The target is ribosome-associated translation inhibitor RaiA.

Target sequence: MNIDITARNFTPSPKLKTLIHEKLNGLLKYDSNIMSSKVVLLKEGRAEKIELILKSNRANYITKCYSSVFEKTLMNAVDKIKVQIKKQNVSKNQLNNKNKPYEKVEESFLD

Starting minibinder sequence: SEEEDELREEILLKLFPIFDYYLDQGDKENAREVYRAIRIVAESAEDEDLKKFGMDMAEEFLEELQQ

Predicted complex (target, then binder):
């Protein structure tokens, strides 16, 4: 996927940029149709905030997270995106099953 | 509301460096006032991530005041 990293008032380390690329590309296991992501990094005082905007043909996933360490904020933000992807999969299955009550399909919420 | 939480975030992010300033000056009285403001704003947040972050920071600031 295309990853656009914007940092406000600081320069993120190469290690942080690499970690962002690794964790965001890892989300393709949950939604292989994610085409692009925008990452906004804000450092202000003790706050290291991340905003994530991921665009997929299934949905747009948006979150913001806060902590005192970007690496922790990133992991939390990725976990929230995983939850949004899983909810999108559940909603799609519920819509498909609502009009066919005679068909029961065992649904798995595994990756 | 979401608009109110955007204001709460802005206030919290500005209050953190003000706390650090007063603590660095040895002005624990004013640092404690800033801690109280941080706690009030954080407790009022509707977004759970903002609330948790603000309350976690308030706890850290309180610990620093008690040193």
């Amino acid at each position: 996927m295309n990853i656009d990293i914007t940092a406000r008032n600081f320069t993120p380390s190469p290690k942080l940029k690499t970690l962002i690329h690794e964790k965001l590309n890892g989300l393709l296991k949950y939604d292989s149709n994610i085409m692009s992501s925008k990452v906004v990094l804000l450092k202000e005082g003790r706050a290291e905030k991340i905003e994530l905007i991921l665009k997929s043909n299934r949905a747009n996933y948006i979150t913001k997270c806060y902590s005192s360490v970007f690496e922790k904020t990133l992991m939390n933000a990725v976990d929230k995106i995983k939850v949004q992807i899983k909810k999108q999969n559940v909603s799609k299955n519920q819509l498909n099953n609502k009009n066919k009550p005679y068909e029961k399909v065992e649904e798995s919420f595994l990756d | 509301s979401e608009e109110e939480d955007e204001l709460r975030e802005e206030i919290l992010l500005k209050l953190f460096p003000i706390f650090d300033y007063y603590l660095d000056q040895g002005d624990k009285e004013n640092a404690r006032e800033v801690y109280r403001a941080i706690r009030i704003v954080a407790e009022s947040a509707e977004d759970e991530d903002l609330k948790k972050f603000g309350m976690d920071m308030a706890e850290e600031f309180l610990e620093e005041l008690q040193q």

All structures and binding effects here are computed predictions, not measurements.

## Step 1

In the binder, D49 and E64 form salt bridges with target K80 and R46 respectively, and M57 rests against R46. What do D49M, M57W and E64V do?

Predicted affinity falls sharply from the starting design, and the variant cannot be placed reliably on the target. Removing two acids that pair with basic residues is a likely cause.

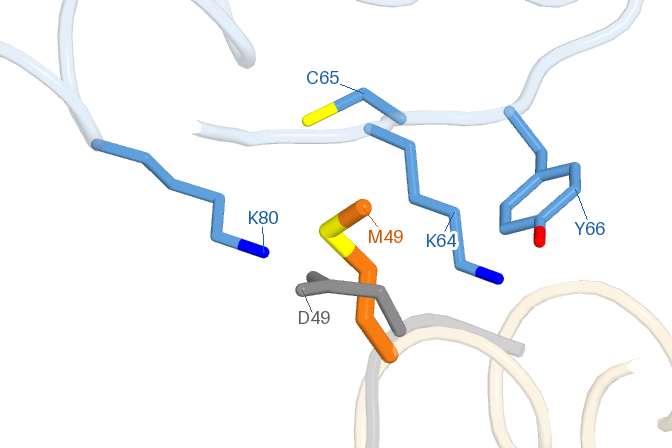
D49M is shown near target Y66 and K80, with the old side chain gray, the new one orange and target residues blue. Throughout, dashed lines are the polar contacts of just the one model drawn; some don't hold up in repeat predictions, and the text doesn't count them.

## Step 2

How do F19I, D49E and L50A fare, given that binder F19 grazes target R46, D49 pairs with target K80 and L50 lies against target Y66?

The variant is predicted to bind far worse, and its contacts are uncertain. D49E keeps its charge, so suspicion falls more on the two shrunken hydrophobic side chains.

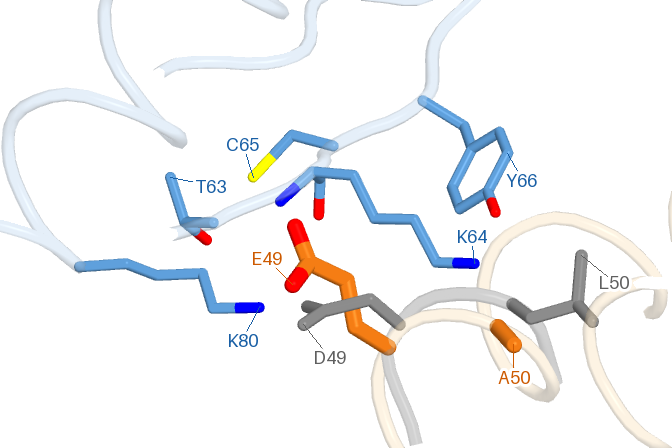
D49E and L50A are shown near target K64, Y66 and K80.

## Step 3

Binder E9 pairs with target K49 and hydrogen-bonds to target Y66, D20 pairs with target R46, and F53 covers target A47, Y66 and S67. What follows from E9R, D20W and F53Y?

By the score, the result is far inferior, with no dependable placement. Losing both salt bridges and putting arginine beside a lysine may explain it.

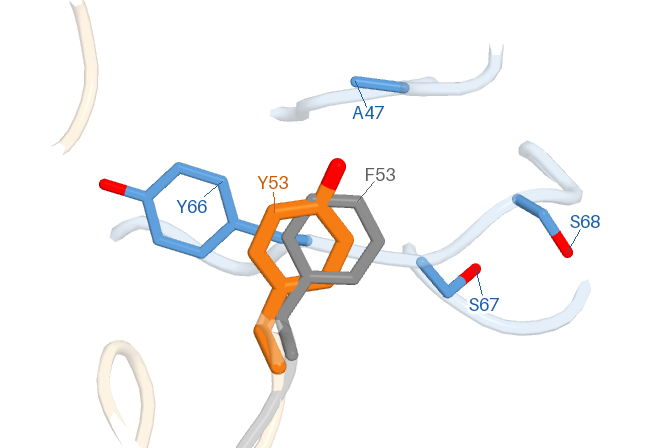
F53Y is shown with target A47, Y66 and S67.

## Step 4

Binder L13 touches target E44, while D24 has no lasting target contact. What happens with L13F and D24A?

Predicted affinity rises, and this becomes the best design so far. F13 reaches target L42, E44, A47, K49 and Y66, suggesting that the ring covers this strand surface more fully than leucine. The contribution of D24A cannot be separated.

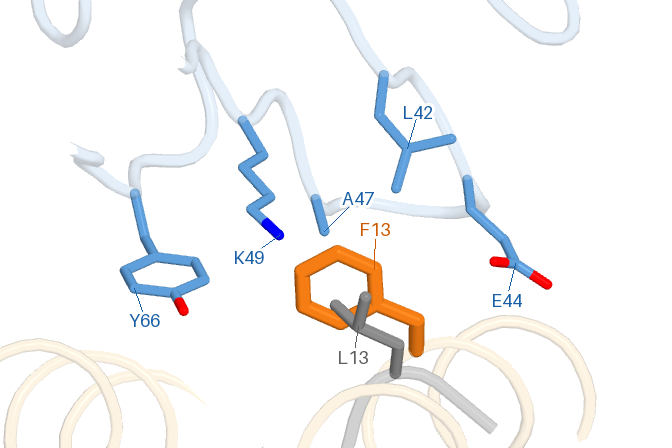
L13F is shown among target L42, E44, A47, K49 and Y66.

## Step 5

Binder D49 now touches target Y66 as well as K80, while M57 and F61 lean on target R46. What is the effect of D49Y, M57Q and F61Y?

This variant is predicted to bind much worse than the best design so far, and its position is unresolved. It probably suffers from losing a salt bridge and making the packing around R46 more polar.

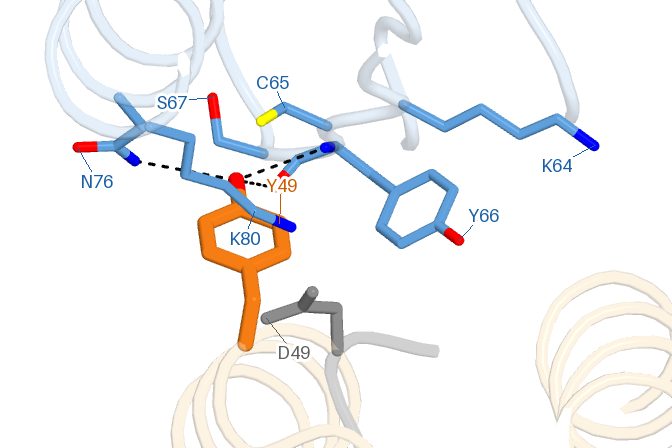
D49Y is shown near target Y66 and K80.

## Step 6

Binder E9 meets target K49 and Y66, L50 also meets Y66, and E60 brushes target R46. Where do E9R, L50Q and E60D lead?

Predicted affinity drops steeply, leaving no trustworthy contacts. Charge reversal beside K49 and a polar amide against Y66 are both plausible causes.

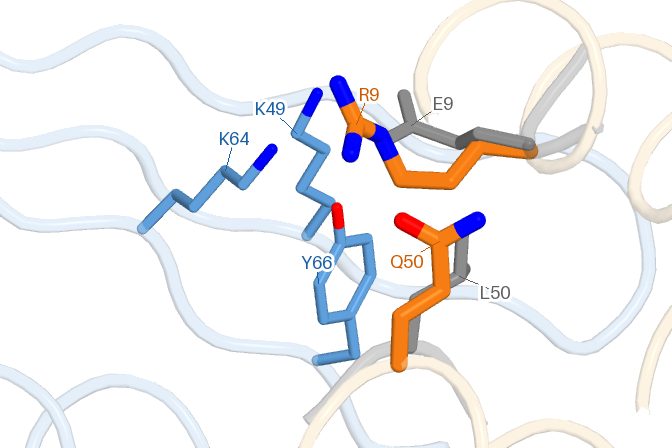
E9R and L50Q are shown with target K49, K64 and Y66.

## Step 7

What if E9T replaces the binder's acid at target K49 and Y66, while F61L replaces its ring at target R46?

The pair is far inferior by the score, and the binding arrangement is unclear. Threonine is neutral, so simply losing the acid may be costly, although the lost ring could also be responsible.

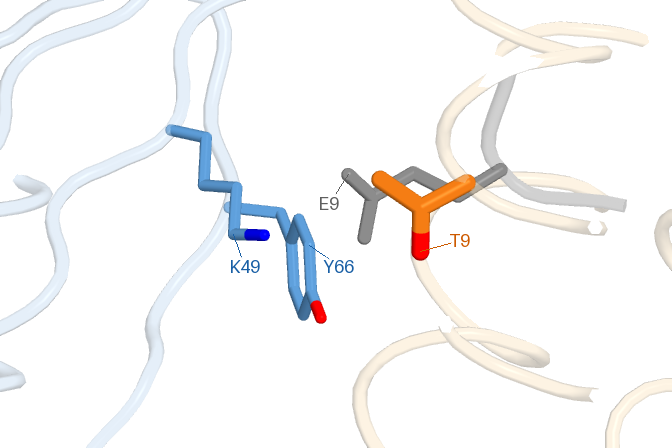
E9T is shown beside target K49 and Y66.

## Step 8

Binder loop residue D47 skims target K64 and Y66. E60 skims target R46, with which E64 forms a salt bridge. How do D47Y, E60Y and E64W perform?

The design is predicted to bind far worse, without a credible placement. Trading three acids for bulky rings probably suits these basic neighbors poorly.

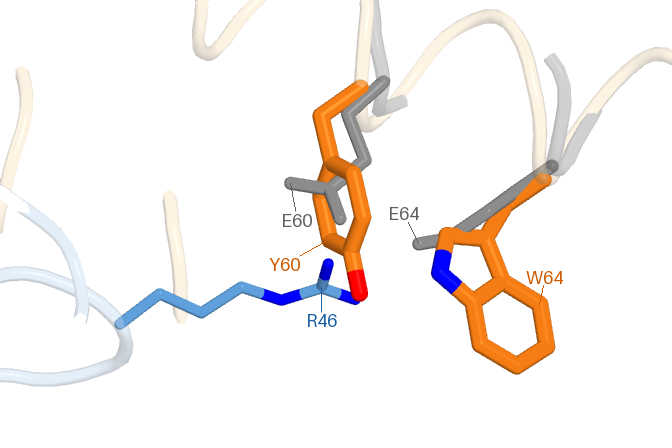
E64W and E60Y are shown near target R46.

## Step 9

Binder E9 engages target K49 and Y66, F53 covers target A47, Y66 and S67, and E60 just reaches target R46. What comes of E9V, F53L and E60Q?

A large fall in predicted affinity follows, and the new contacts are unknown. Valine cannot make E9's polar bonds and leucine lacks F53's flat face, so both may loosen the hold on Y66.

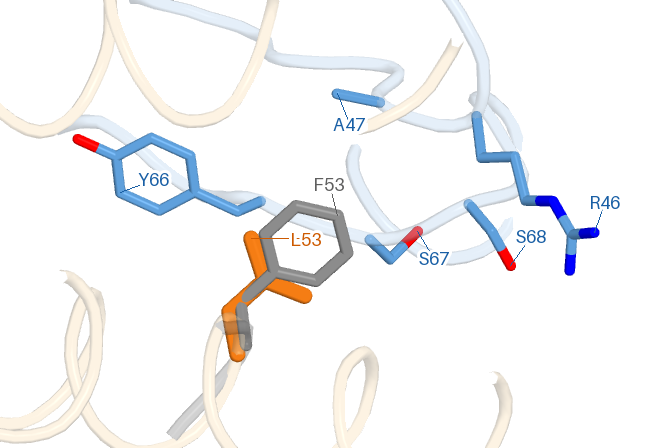
F53L is shown with target A47, Y66 and S67.

## Step 10

Binder F13 fills the patch around target L42, P17 lightly touches target G45, and L50 meets target Y66. What do F13R, P17T and L50Y bring?

The score rates this variant far inferior, and no reliable complex emerges. A charged, flexible arginine may replace the phenyl ring poorly, though the other edits cloud that reading.

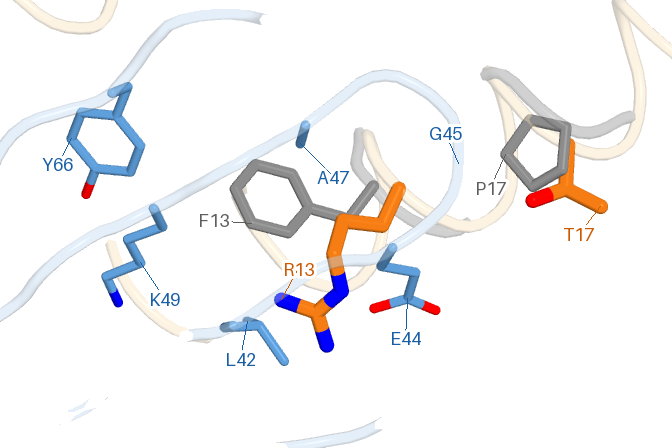
F13R and P17T are shown near target L42, E44, G45 and Y66.

## Step 11

Binder F13 sits by target L42 and A47, L50 by target Y66, and F61 by target R46. How does the design respond to F13Y, L50F and F61Q?

It is predicted to bind much worse, with uncertain geometry. The added hydroxyl at 13 or bulk at 50 might crowd the interface, and glutamine may cover R46 less well.

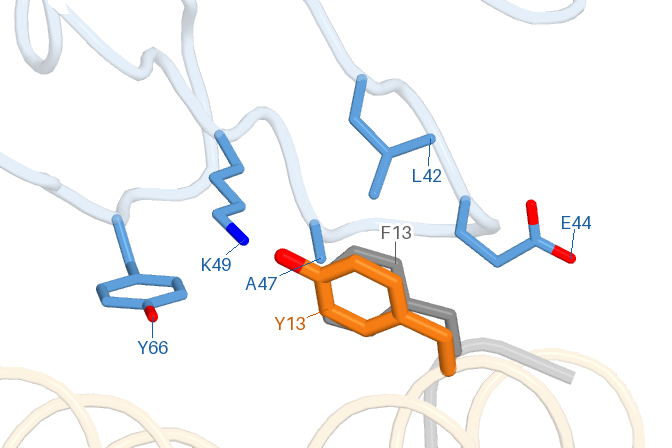
F13Y is shown among target L42, A47 and Y66.

## Step 12

F13I and M57F alter the binder's contacts with the target's L42 patch and R46, respectively. Both positions stay hydrophobic, so what happens?

Predicted affinity falls a long way, and the binder has no clear placement. Shape evidently matters at one or both sites: branched isoleucine may cover too little, or F57 may be too bulky.

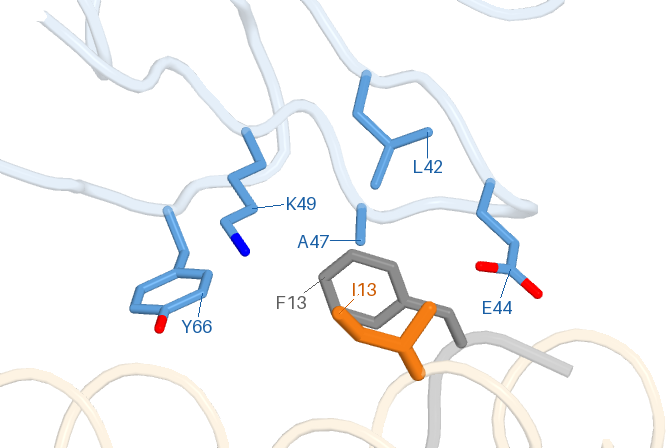
F13I is shown among target L42, E44 and Y66.

## Step 13

Binder D20 pairs with target R46, while L50 and F53 both contact target Y66. What results from D20L, L50F and F53A?

The variant is greatly inferior by the score, and its interface cannot be read. A ring at 50 apparently cannot make up for losing both the ring at 53 and a salt bridge.

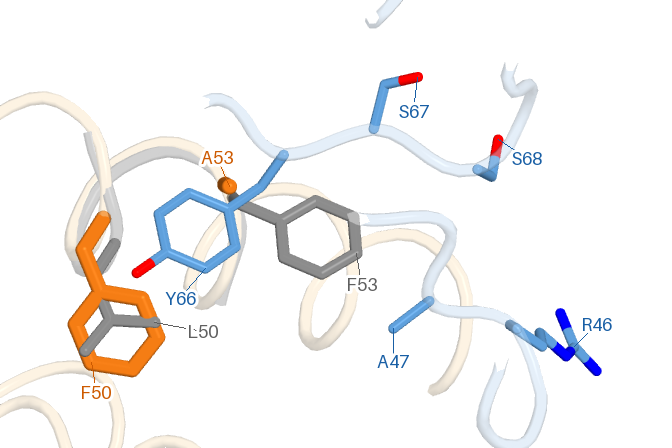
F53A and L50F are shown with target A47, Y66 and S67.

## Step 14

Binder P17 grazes target G45, M57 lies along target R46, and Q66 makes no persistent target contact. What do P17D, M57L and Q66E do?

The design is predicted to bind better, and all three edits carry forward. L57 keeps the R46 contact, but D17 sits near the like-charged target E44. F13 also loses target K49, and binder F16 loses target A47. These contacts do not explain the gain, though replacing a proline may steady the first helix.

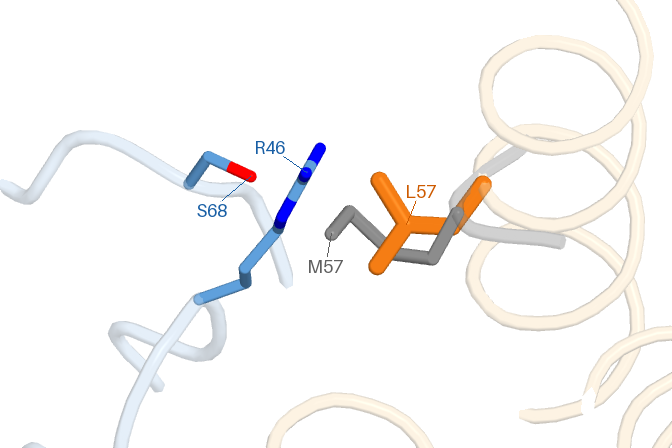
M57L is shown near target R46 and S68.

## Step 15

Binder D17 lies near target E44, D20 pairs with target R46, and D47 now pairs with target K64. How do D17E, D20K and D47S fare?

Predicted affinity falls heavily, with no convincing bound arrangement. Lysine facing R46 plausibly turns attraction into repulsion, although that edit is not tested alone.

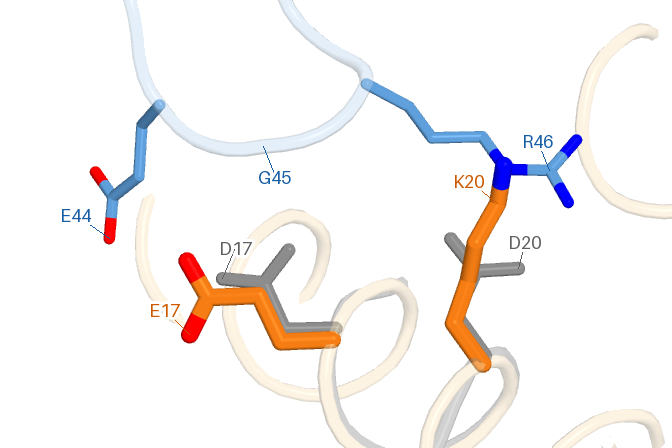
D17E and D20K are shown with target E44, G45 and R46.

## Step 16

Binder E10 has no regular target partner, D47 bridges to target K64, and D49 meets target Y66 and K80. What follows from E10R, D47L and D49E?

Superior by the score, this becomes the best design so far. R10 still has no steady contact, and L47 rests against K64 in place of the salt bridge. E49 keeps its Y66 contact and K80 salt bridge while adding packing against K80. Extra contact with the lysines' hydrocarbon stems may account for the gain.

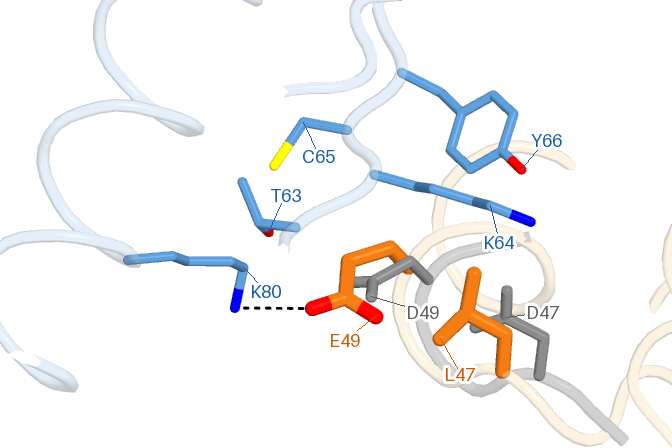
D49E and D47L are shown near target K64, Y66 and K80.

## Step 17

Binder D20 pairs with target R46, E49 with target K80, and F53 spans target A47, Y66 and S67. What is the effect of D20E, E49D and F53H?

The variant is predicted to bind far worse, and its placement is doubtful. Both acids keep their charge, and earlier designs tolerate D49, which points toward the more polar histidine or the longer acid at 20.

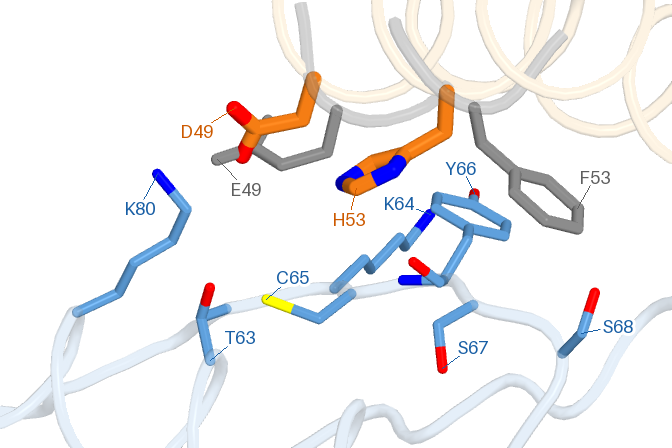
F53H and E49D are shown with target Y66, S67 and K80.

## Step 18

Binder E9 bonds with target K49 and Y66, F53 also lies on Y66, and F61 meets target R46. Where do E9R, F53N and F61T lead?

Predicted affinity plunges, and no contacts can be assigned with confidence. Reversing a charge and removing two rings probably strips away too much of the interface.

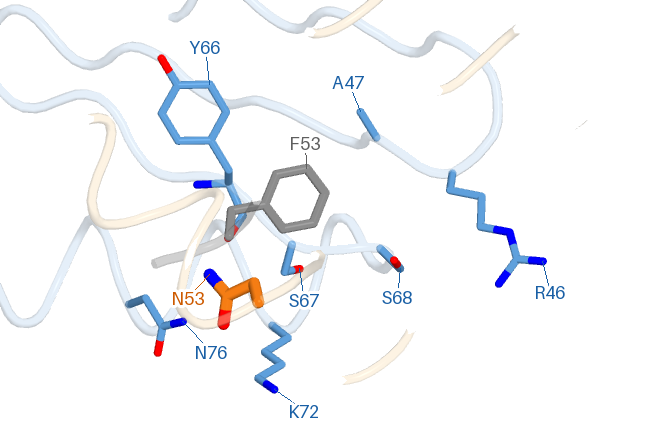
F53N is shown near target A47, Y66 and S67.

## What the predictions favor

The best design overall comes from step 16 and is predicted to bind far better than the start, with a confidently modelled interface. It carries E10R, L13F, P17D, D24A, D47L, D49E, M57L and Q66E.

Final sequence: SEEEDELRERILFKLFDIFDYYLAQGDKENAREVYRAIRIVAESAELEELKKFGMDLAEEFLEELEQ

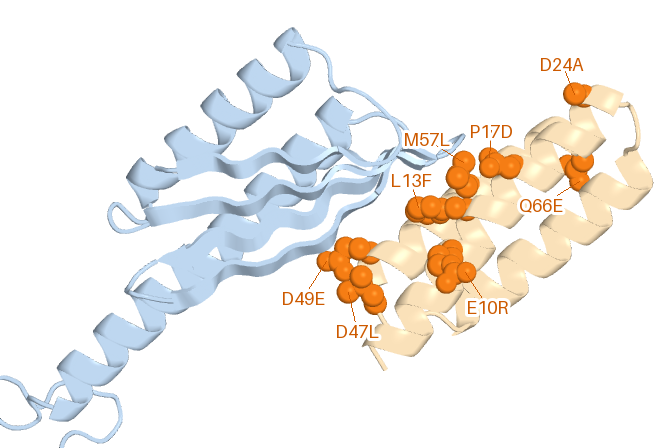
The final complex shows the target in pale blue and the binder in pale orange, with side chains that differ from the start as orange spheres.

The predictions favor a hydrophobic center around target Y66 and A47, made of phenylalanines at binder positions 13 and 53 and leucine at 50. Around it, acids meet the target's basic residues: E9 pairs with target K49 and hydrogen-bonds to Y66, E49 pairs with target K80, and D20 and E64 pair with target R46. Binder K14 adds a salt bridge to target E44. Nonpolar side chains also suit the long basic residues, with binder L57 and F61 against R46 and L47 against target K64.

The predictions disfavor designs that remove or reverse the acids at binder positions 9, 20, 49 and 64, or that replace F13, L50, F53 or F61, even with similar residues. Because every step combines edits, each position's preference remains an inference.